# Substitutions in a minibinder against adenylate kinase

A cleft lined with charged side chains and glycine-rich loops is an awkward place to bind. Water already satisfies its polar groups, so a binder must replace the hydrogen bonds it displaces while finding nonpolar surface to bury. Here that cleft belongs to adenylate kinase from Prochlorococcus marinus, and the binder is a 94-residue miniprotein. All structures and outcomes below are computed predictions, plausible but untested by experiment.

Target sequence: MKKHILFLGAPGAGKGTQAELISQSNSYLHLSTGELLRKEIEMNTALGIQVKDIMNRGELVSDELVLKIVRQNLVKDNKGWILDGYPRNLSQANSLNEVLNEINQPLELVFYLDIPEEVLIKRLLLRGRKDDTEETIRTRVDIYKKTTEPLIQYFKDLSLIEYIDADRDLKTISSDIKQKMA

Starting binder: GLEDLLRRLRRIRREVARIKREGEDEDSESELTRFKRELYYIFHELEEYKEDEELREEFRRAFKTFREVASMLFDDPDVEDMMYGGGAFSDSDQ

Modelled complex:
């Protein structure tokens, strides 16, 4: 059973939904980097205070700090994990691999949730976020595709990537993922 | 570069402020949508500079202006994701 998993996919592809379903059924950690940062802030941890200070200065949280938070969660005992939302580019992927190798938890499998753009647009419009229009959604999807192409190739070159047809019902997608994790 | 991004942000800030003063209508809604799209591109371009130590102060100024414009333009901005560097506009769970 593969234990160290990364999910890739455009907005609306269902990464978070599938990551949560698989993590619950396997008792794996679901590591959404945005959620981890939010939790640190809410709990007033040393890292949360540091993140809040950075935000108050009008800065972005560095990749180094994101990776520190990821590392802290992974050095604890775990049965396996699924990363979602990071890395998003090659520089981040290289930095992540260095950290994961240091803690002897290298990536074992990368799932790319593949779905037609027009299906993504329909899904995102139905979810009804206040600022989403068809035009802004196409822009978000376009940016994702352009920024993710080198990342997909990187994981292909490492023989880690598996494509998942995400234009199917949730159970079919989950079953396919679980089978490929075996 | 960063100077060009800051110039674009200041232009959008002026135009959004004008639209808010004059009131929104069908034509301005289309213009606001175009500005939202441009902010997504600007954020992606800005992110390339976030680790550049030589341009750190320039980046801080541009990103501060970006946050200001985003707050003016988006009704429910996902600013926390932007500020955390977590790919605020690419959340797959939404």

Each design makes two substitutions in the reference, the best binder so far, which is initially the starting sequence.

## D to K at position 75, D to Y at position 93

Both aspartates lie in binder loops. D75 makes a backbone hydrogen bond to target D131, while D93 bonds to the backbone of target G16 and T17. Predicted binding is essentially unchanged, and the reference stays. In a shifted pose, Y93 meets target L124, R127 and G128, but K75 sits near target K130, trading one like-charge pairing for another.

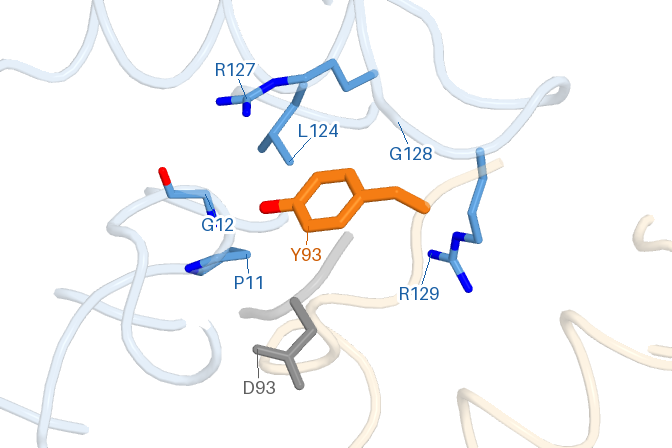
D to Y at position 93 near target G12, L124 and R127, with the old binder overlaid on the new pose (old side chain gray, new orange, target blue). In every panel, a dashed line is a polar contact in that particular model; some don't hold up in repeat predictions, and the text doesn't count them.

## F to M at position 63, D to P at position 76

F63, in binder helix 3, rests against target G58, E59 and L60. D76, in helix 4, touches target K130 and bonds through its backbone to D131. This design ranks worse. M63 misses target E59, and P76 has no lasting contact. Losing either the aromatic ring or the backbone NH, which proline lacks, could be responsible.

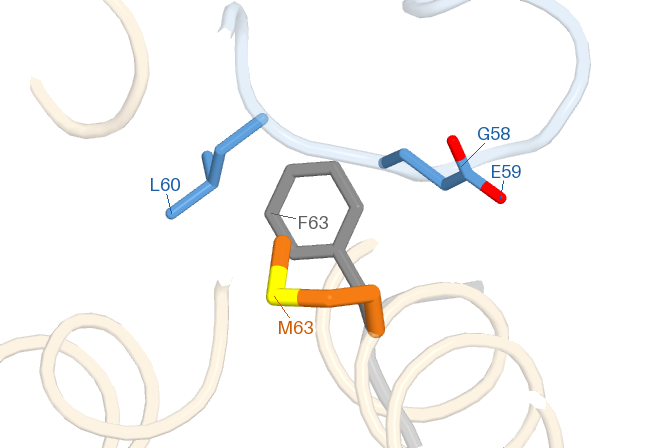
F to M at position 63, beside target G58, E59 and L60.

## Y to F at position 40, F to R at position 63

Binder Y40, in helix 2, lies against target T139 and R140, while F63 covers the target's G58 to L60 loop. Predicted affinity falls. F40 keeps its neighbors and adds target T136, whereas R63 bonds to the backbone of target G58 but loses E59. A charged chain may cover this loop less well than a ring.

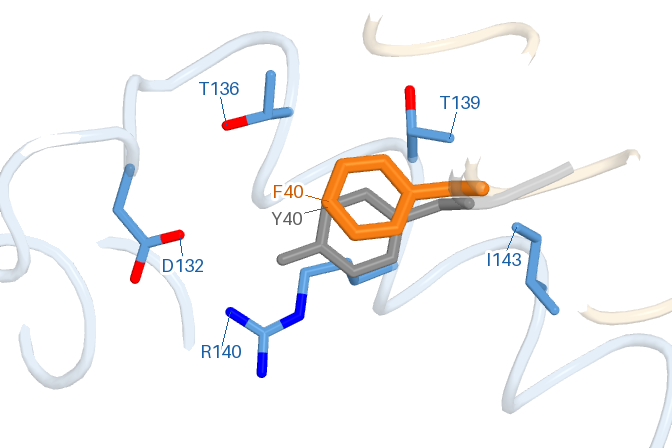
Y to F at position 40, with target T136, T139 and R140.

## H to Y at position 44, Y to F at position 84

H44, in binder helix 2, touches target I143 and T147. Y84, in helix 4, sits among target L37, I41 and M55. The design ranks about level with the reference and is not kept. Y44 adds a hydrogen bond to target R88, and F84 exchanges target M55 for V61. Losses elsewhere, including binder E47's salt bridge to R88, may cancel any benefit.

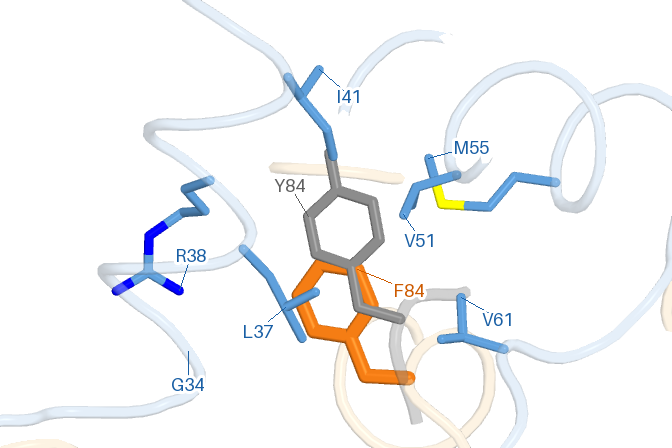
Y to F at position 84, among target L37, I41, M55 and V61.

## K to R at position 36, P to R at position 77

Binder K36, in helix 2, forms a salt bridge with target D131, while P77, in helix 4, has no regular partner. Predicted binding is greatly reduced. The binder cannot be placed reliably, so contacts offer no explanation.

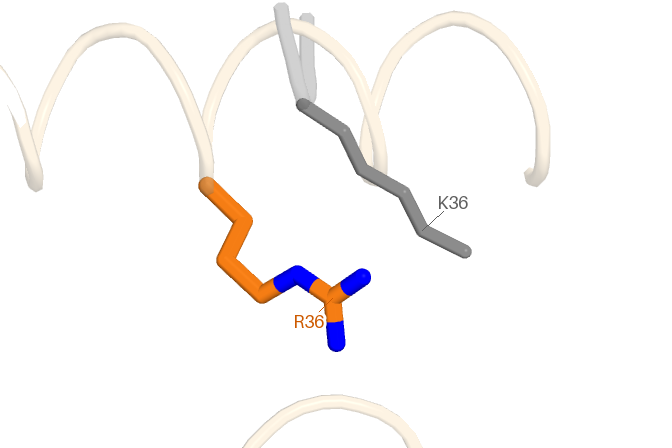
K to R at position 36, with the old binder overlaid on the new pose and no target residue near enough to draw.

## Y to R at position 41, S to E at position 92

Y41, in binder helix 2, contacts target T139 and I143 and hydrogen bonds to D142. S92, in the tail, only grazes target K15, G16, D84 and R127. The result is far inferior by the score. No trustworthy pose emerges, so blaming the lost aromatic packing is only a guess.

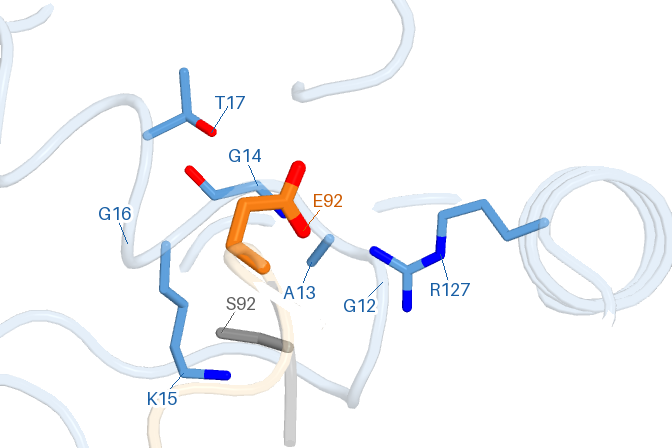
S to E at position 92, near target K15, G16 and R127.

## Y to A at position 40, Y to W at position 41

Together these binder tyrosines cover target T139, R140, D142 and I143. Replacing them lowers predicted affinity. A40 hardly reaches the target, while W41 extends to target K146 but lacks the hydrogen bond to D142. The pose shifts, and one larger ring apparently cannot replace two tyrosines.

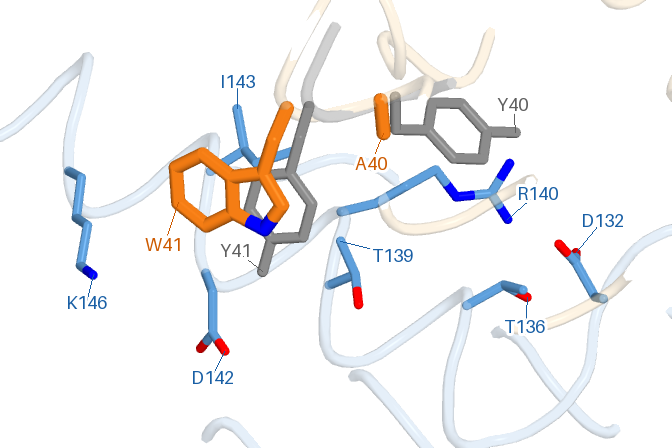
Y to A at position 40 and Y to W at position 41, facing target T139, R140, D142 and I143.

## R to Q at position 67, D to Q at position 93

Both binder residues bond to target backbone: R67, in helix 3, at M55, and D93 at G16 and T17. The pair ranks worse. Q67 preserves its bond, while Q93 instead makes a backbone bond to target R127. Removing a carboxylate from this phosphate-binding region may be the cost.

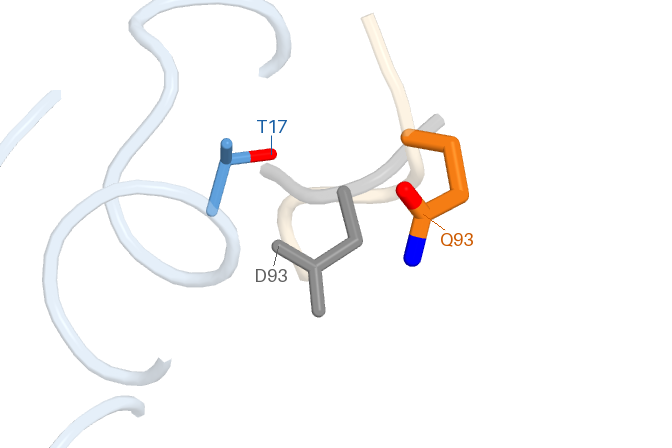
D to Q at position 93 near target T17, with the old binder overlaid on the new pose.

## K to V at position 36, A to V at position 62

Binder K36 pairs with target D131, and A62, in helix 3, makes no persistent contact. Predicted affinity falls sharply. There is no dependable pose to inspect, though valine cannot form a salt bridge and its branched shape generally suits helices poorly.

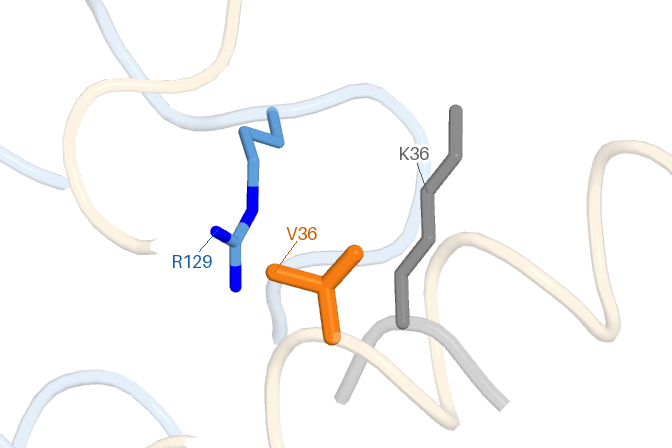
K to V at position 36 near target R129, with the old binder overlaid on the new pose.

## Y to R at position 41, F to L at position 89

Binder Y41 engages target T139, D142 and I143, while F89, in the tail, has no settled partner. Predicted binding is reduced. R41 forms a salt bridge with D142 but leaves I143, and L89 reaches target G34 and R88. The new charge pair may not repay the lost ring packing.

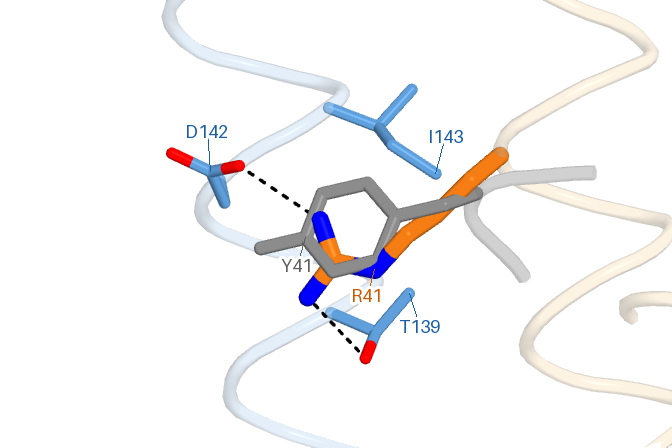
Y to R at position 41, beside target T139, D142 and I143.

## K to N at position 36, R to F at position 37

Binder K36 bridges to target D131, and its neighbor R37 lies along target E135, T136 and T139. This design ranks far worse, and its placement is too uncertain to interpret. Removing two positive charges opposite an acidic stretch is a plausible cause.

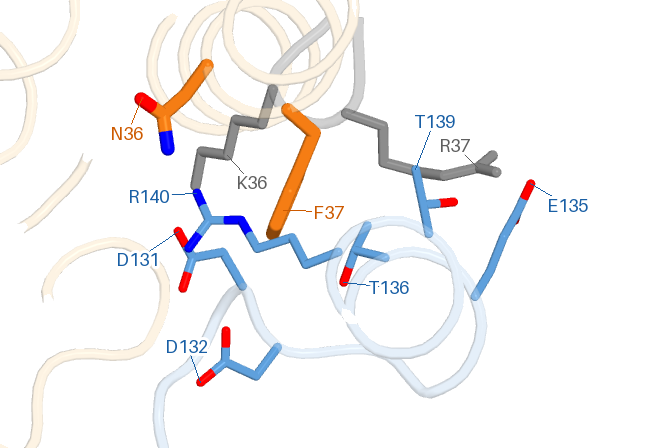
K to N at position 36 and R to F at position 37, with target D131, E135 and T139.

## K to R at position 64, P to R at position 77

K64, in binder helix 3, just brushes target G58, and P77 has no stable contact. Predicted affinity rises, and this design becomes the reference. R64 bonds to the backbone of target R57. R77 forms a salt bridge with target E35 and lies against R38 despite their like charges. Binder F89 also settles against target R88 and I143. Arginine's reach probably helps, although neither substitution can be credited alone.

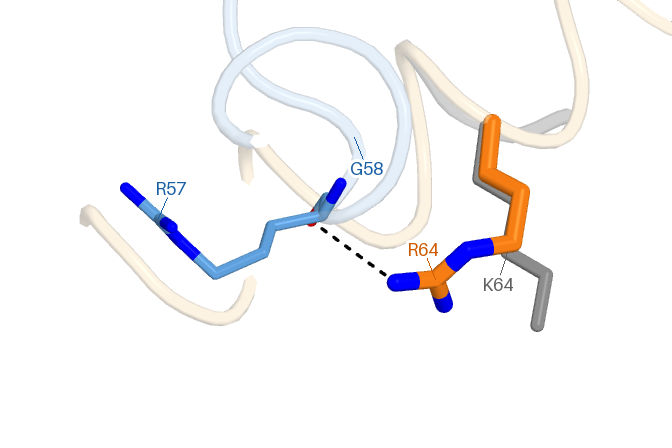
K to R at position 64, next to target R57 and G58.

## D to P at position 75, F to L at position 89

In the new reference, binder D75 touches target K130, and F89 nestles among target R88, I143, Y144 and T147. The design is inferior by the score. The pose shifts and neither replacement holds a contact, perhaps because proline restricts the loop leading into helix 4.

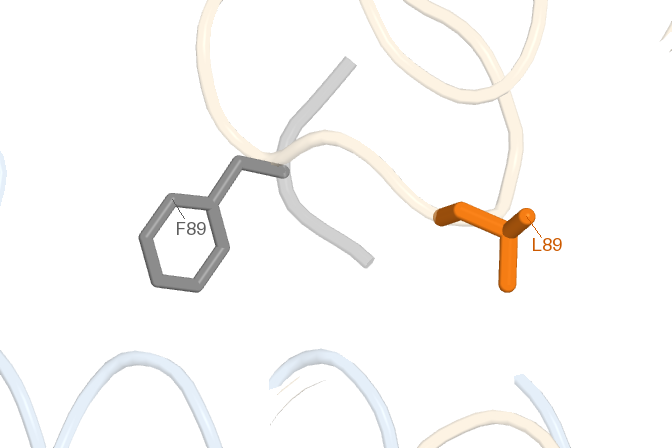
F to L at position 89, with the old binder overlaid on the new pose and no target residue within drawing range.

## T to D at position 33, H to Y at position 44

T33, in binder helix 2, skims target T133, E135 and T136, while H44 touches target I143. Predicted affinity holds about steady, so the reference stays. D33 hydrogen bonds to T133 but sits near the negative E135, and Y44 adds target T147. Gains and losses may balance, since binder F89 loses target I143 and T147.

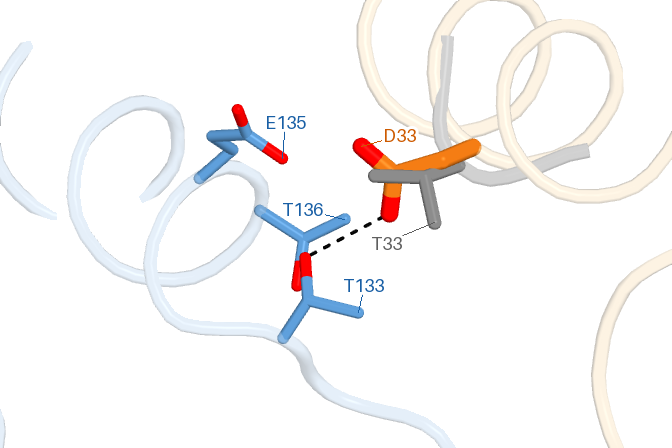
T to D at position 33, with target T133, E135 and T136.

## F to N at position 63, R to Q at position 77

Binder F63 covers the loop around target L60, and R77 pairs with target E35. Predicted binding is strongly reduced. N63 bonds to the backbone of target G58 but loses E59, while Q77 disengages. Giving up both an aromatic surface and a salt bridge probably explains the size of the drop.

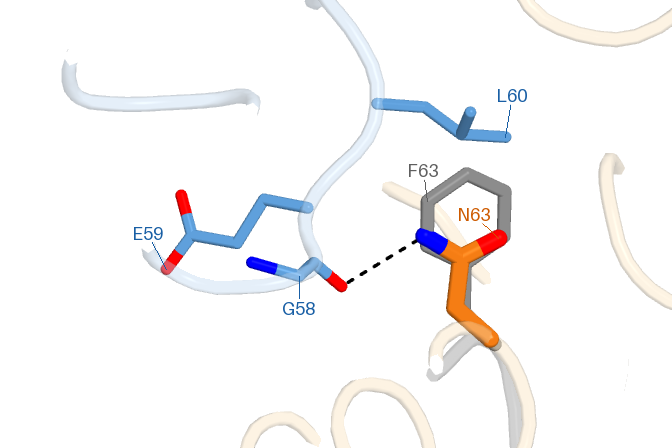
F to N at position 63, against target G58, E59 and L60.

## T to D at position 33, Y to M at position 84

Binder T33 has only glancing contacts around target T133, and Y84 now touches target G34, R38, I41 and M55. This design is superior by the score, and both substitutions carry forward. D33 hydrogen bonds to target T133 and T136, while M84 fits against target L37, R38 and M55. Because D33 brings no net gain alongside Y44, flexible methionine may be the main contributor, though it is never tested alone.

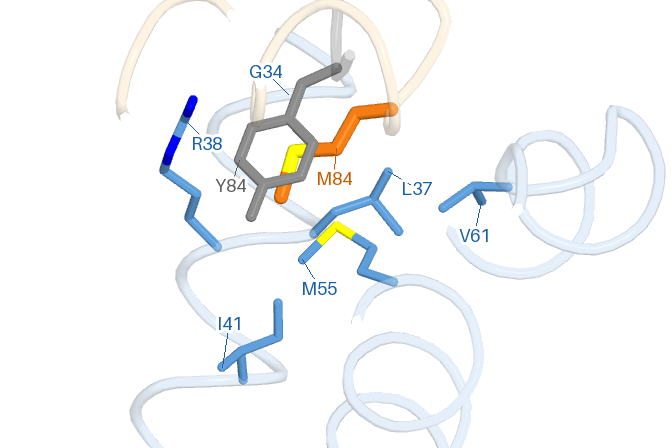
Y to M at position 84, among target L37, R38, I41 and M55.

## H to Y at position 44, R to K at position 67

Binder H44 contacts target I143, and R67 now leans on target G58. The ranking hardly moves, and neither substitution is kept. Y44 again reaches target T147, and K67 retains both the charge and the G58 contact. Losing binder E47's salt bridge to target R88 may offset the extra packing.

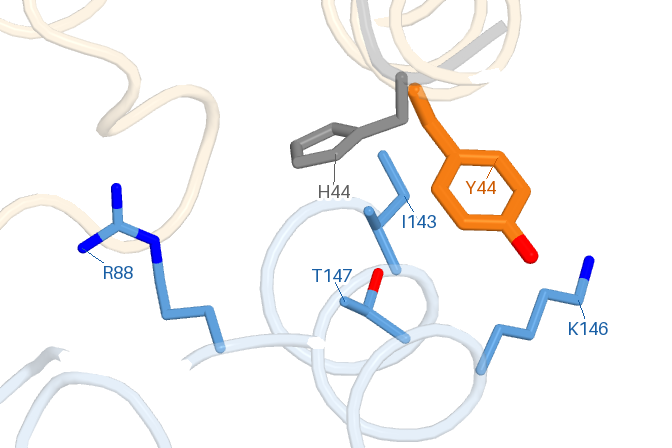
H to Y at position 44, near target R88, I143 and T147.

## K to R at position 36, F to L at position 89

Binder K36 still pairs with target D131, and F89 contacts target R88, I143, Y144 and T147. Predicted binding is slightly improved, making this the reference. R36 keeps the salt bridge and adds packing against D131, which may account for the small gain. L89 retains all its target neighbors except T147. Both substitutions appear earlier in designs that rank worse, so their value seems to depend on the surrounding sequence.

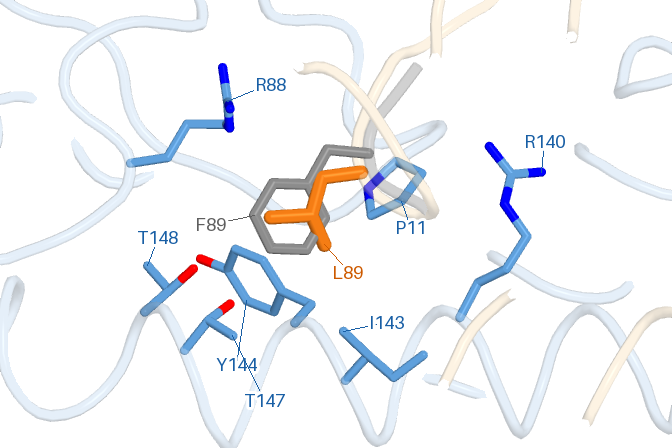
F to L at position 89, among target R88, I143 and Y144.

## What this target wants from a binder

That last design is the best overall and ranks far better than the start. It carries T to D at position 33, K to R at positions 36 and 64, P to R at position 77, Y to M at position 84 and F to L at position 89.

Final binder: GLEDLLRRLRRIRREVARIKREGEDEDSESELDRFRRELYYIFHELEEYKEDEELREEFRRAFRTFREVASMLFDDRDVEDMMMGGGALSDSDQ

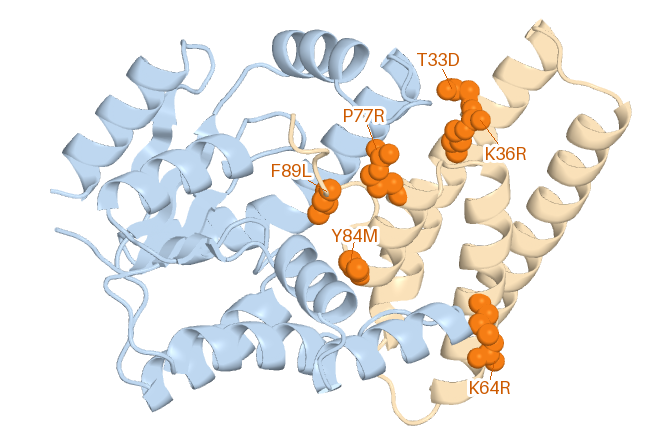
The final complex, with the target pale blue, the binder pale orange and side chains that differ from the start as orange spheres.

The predictions favor a binder helix 2 with positive residues at 36 and 37, facing target D131 and E135, and tyrosines at 40 and 41 against target T139 to I143. Binder position 33 accepts a hydrogen-bonding aspartate, while tyrosine at 44 shows no clear advantage over histidine.

Elsewhere on the binder, they favor phenylalanine at 63 over target L60, arginines at 64 and 77, and methionine at 84 against target L37 and M55. In the tail, phenylalanine or leucine at 89 can sit against target I143 and Y144.

Designs that remove the charge at binder position 36, replace Y41 or F63, or put proline at 75 or 76 all rank worse. These are the substitutions to avoid, with the caution that each is seen only in combination with another.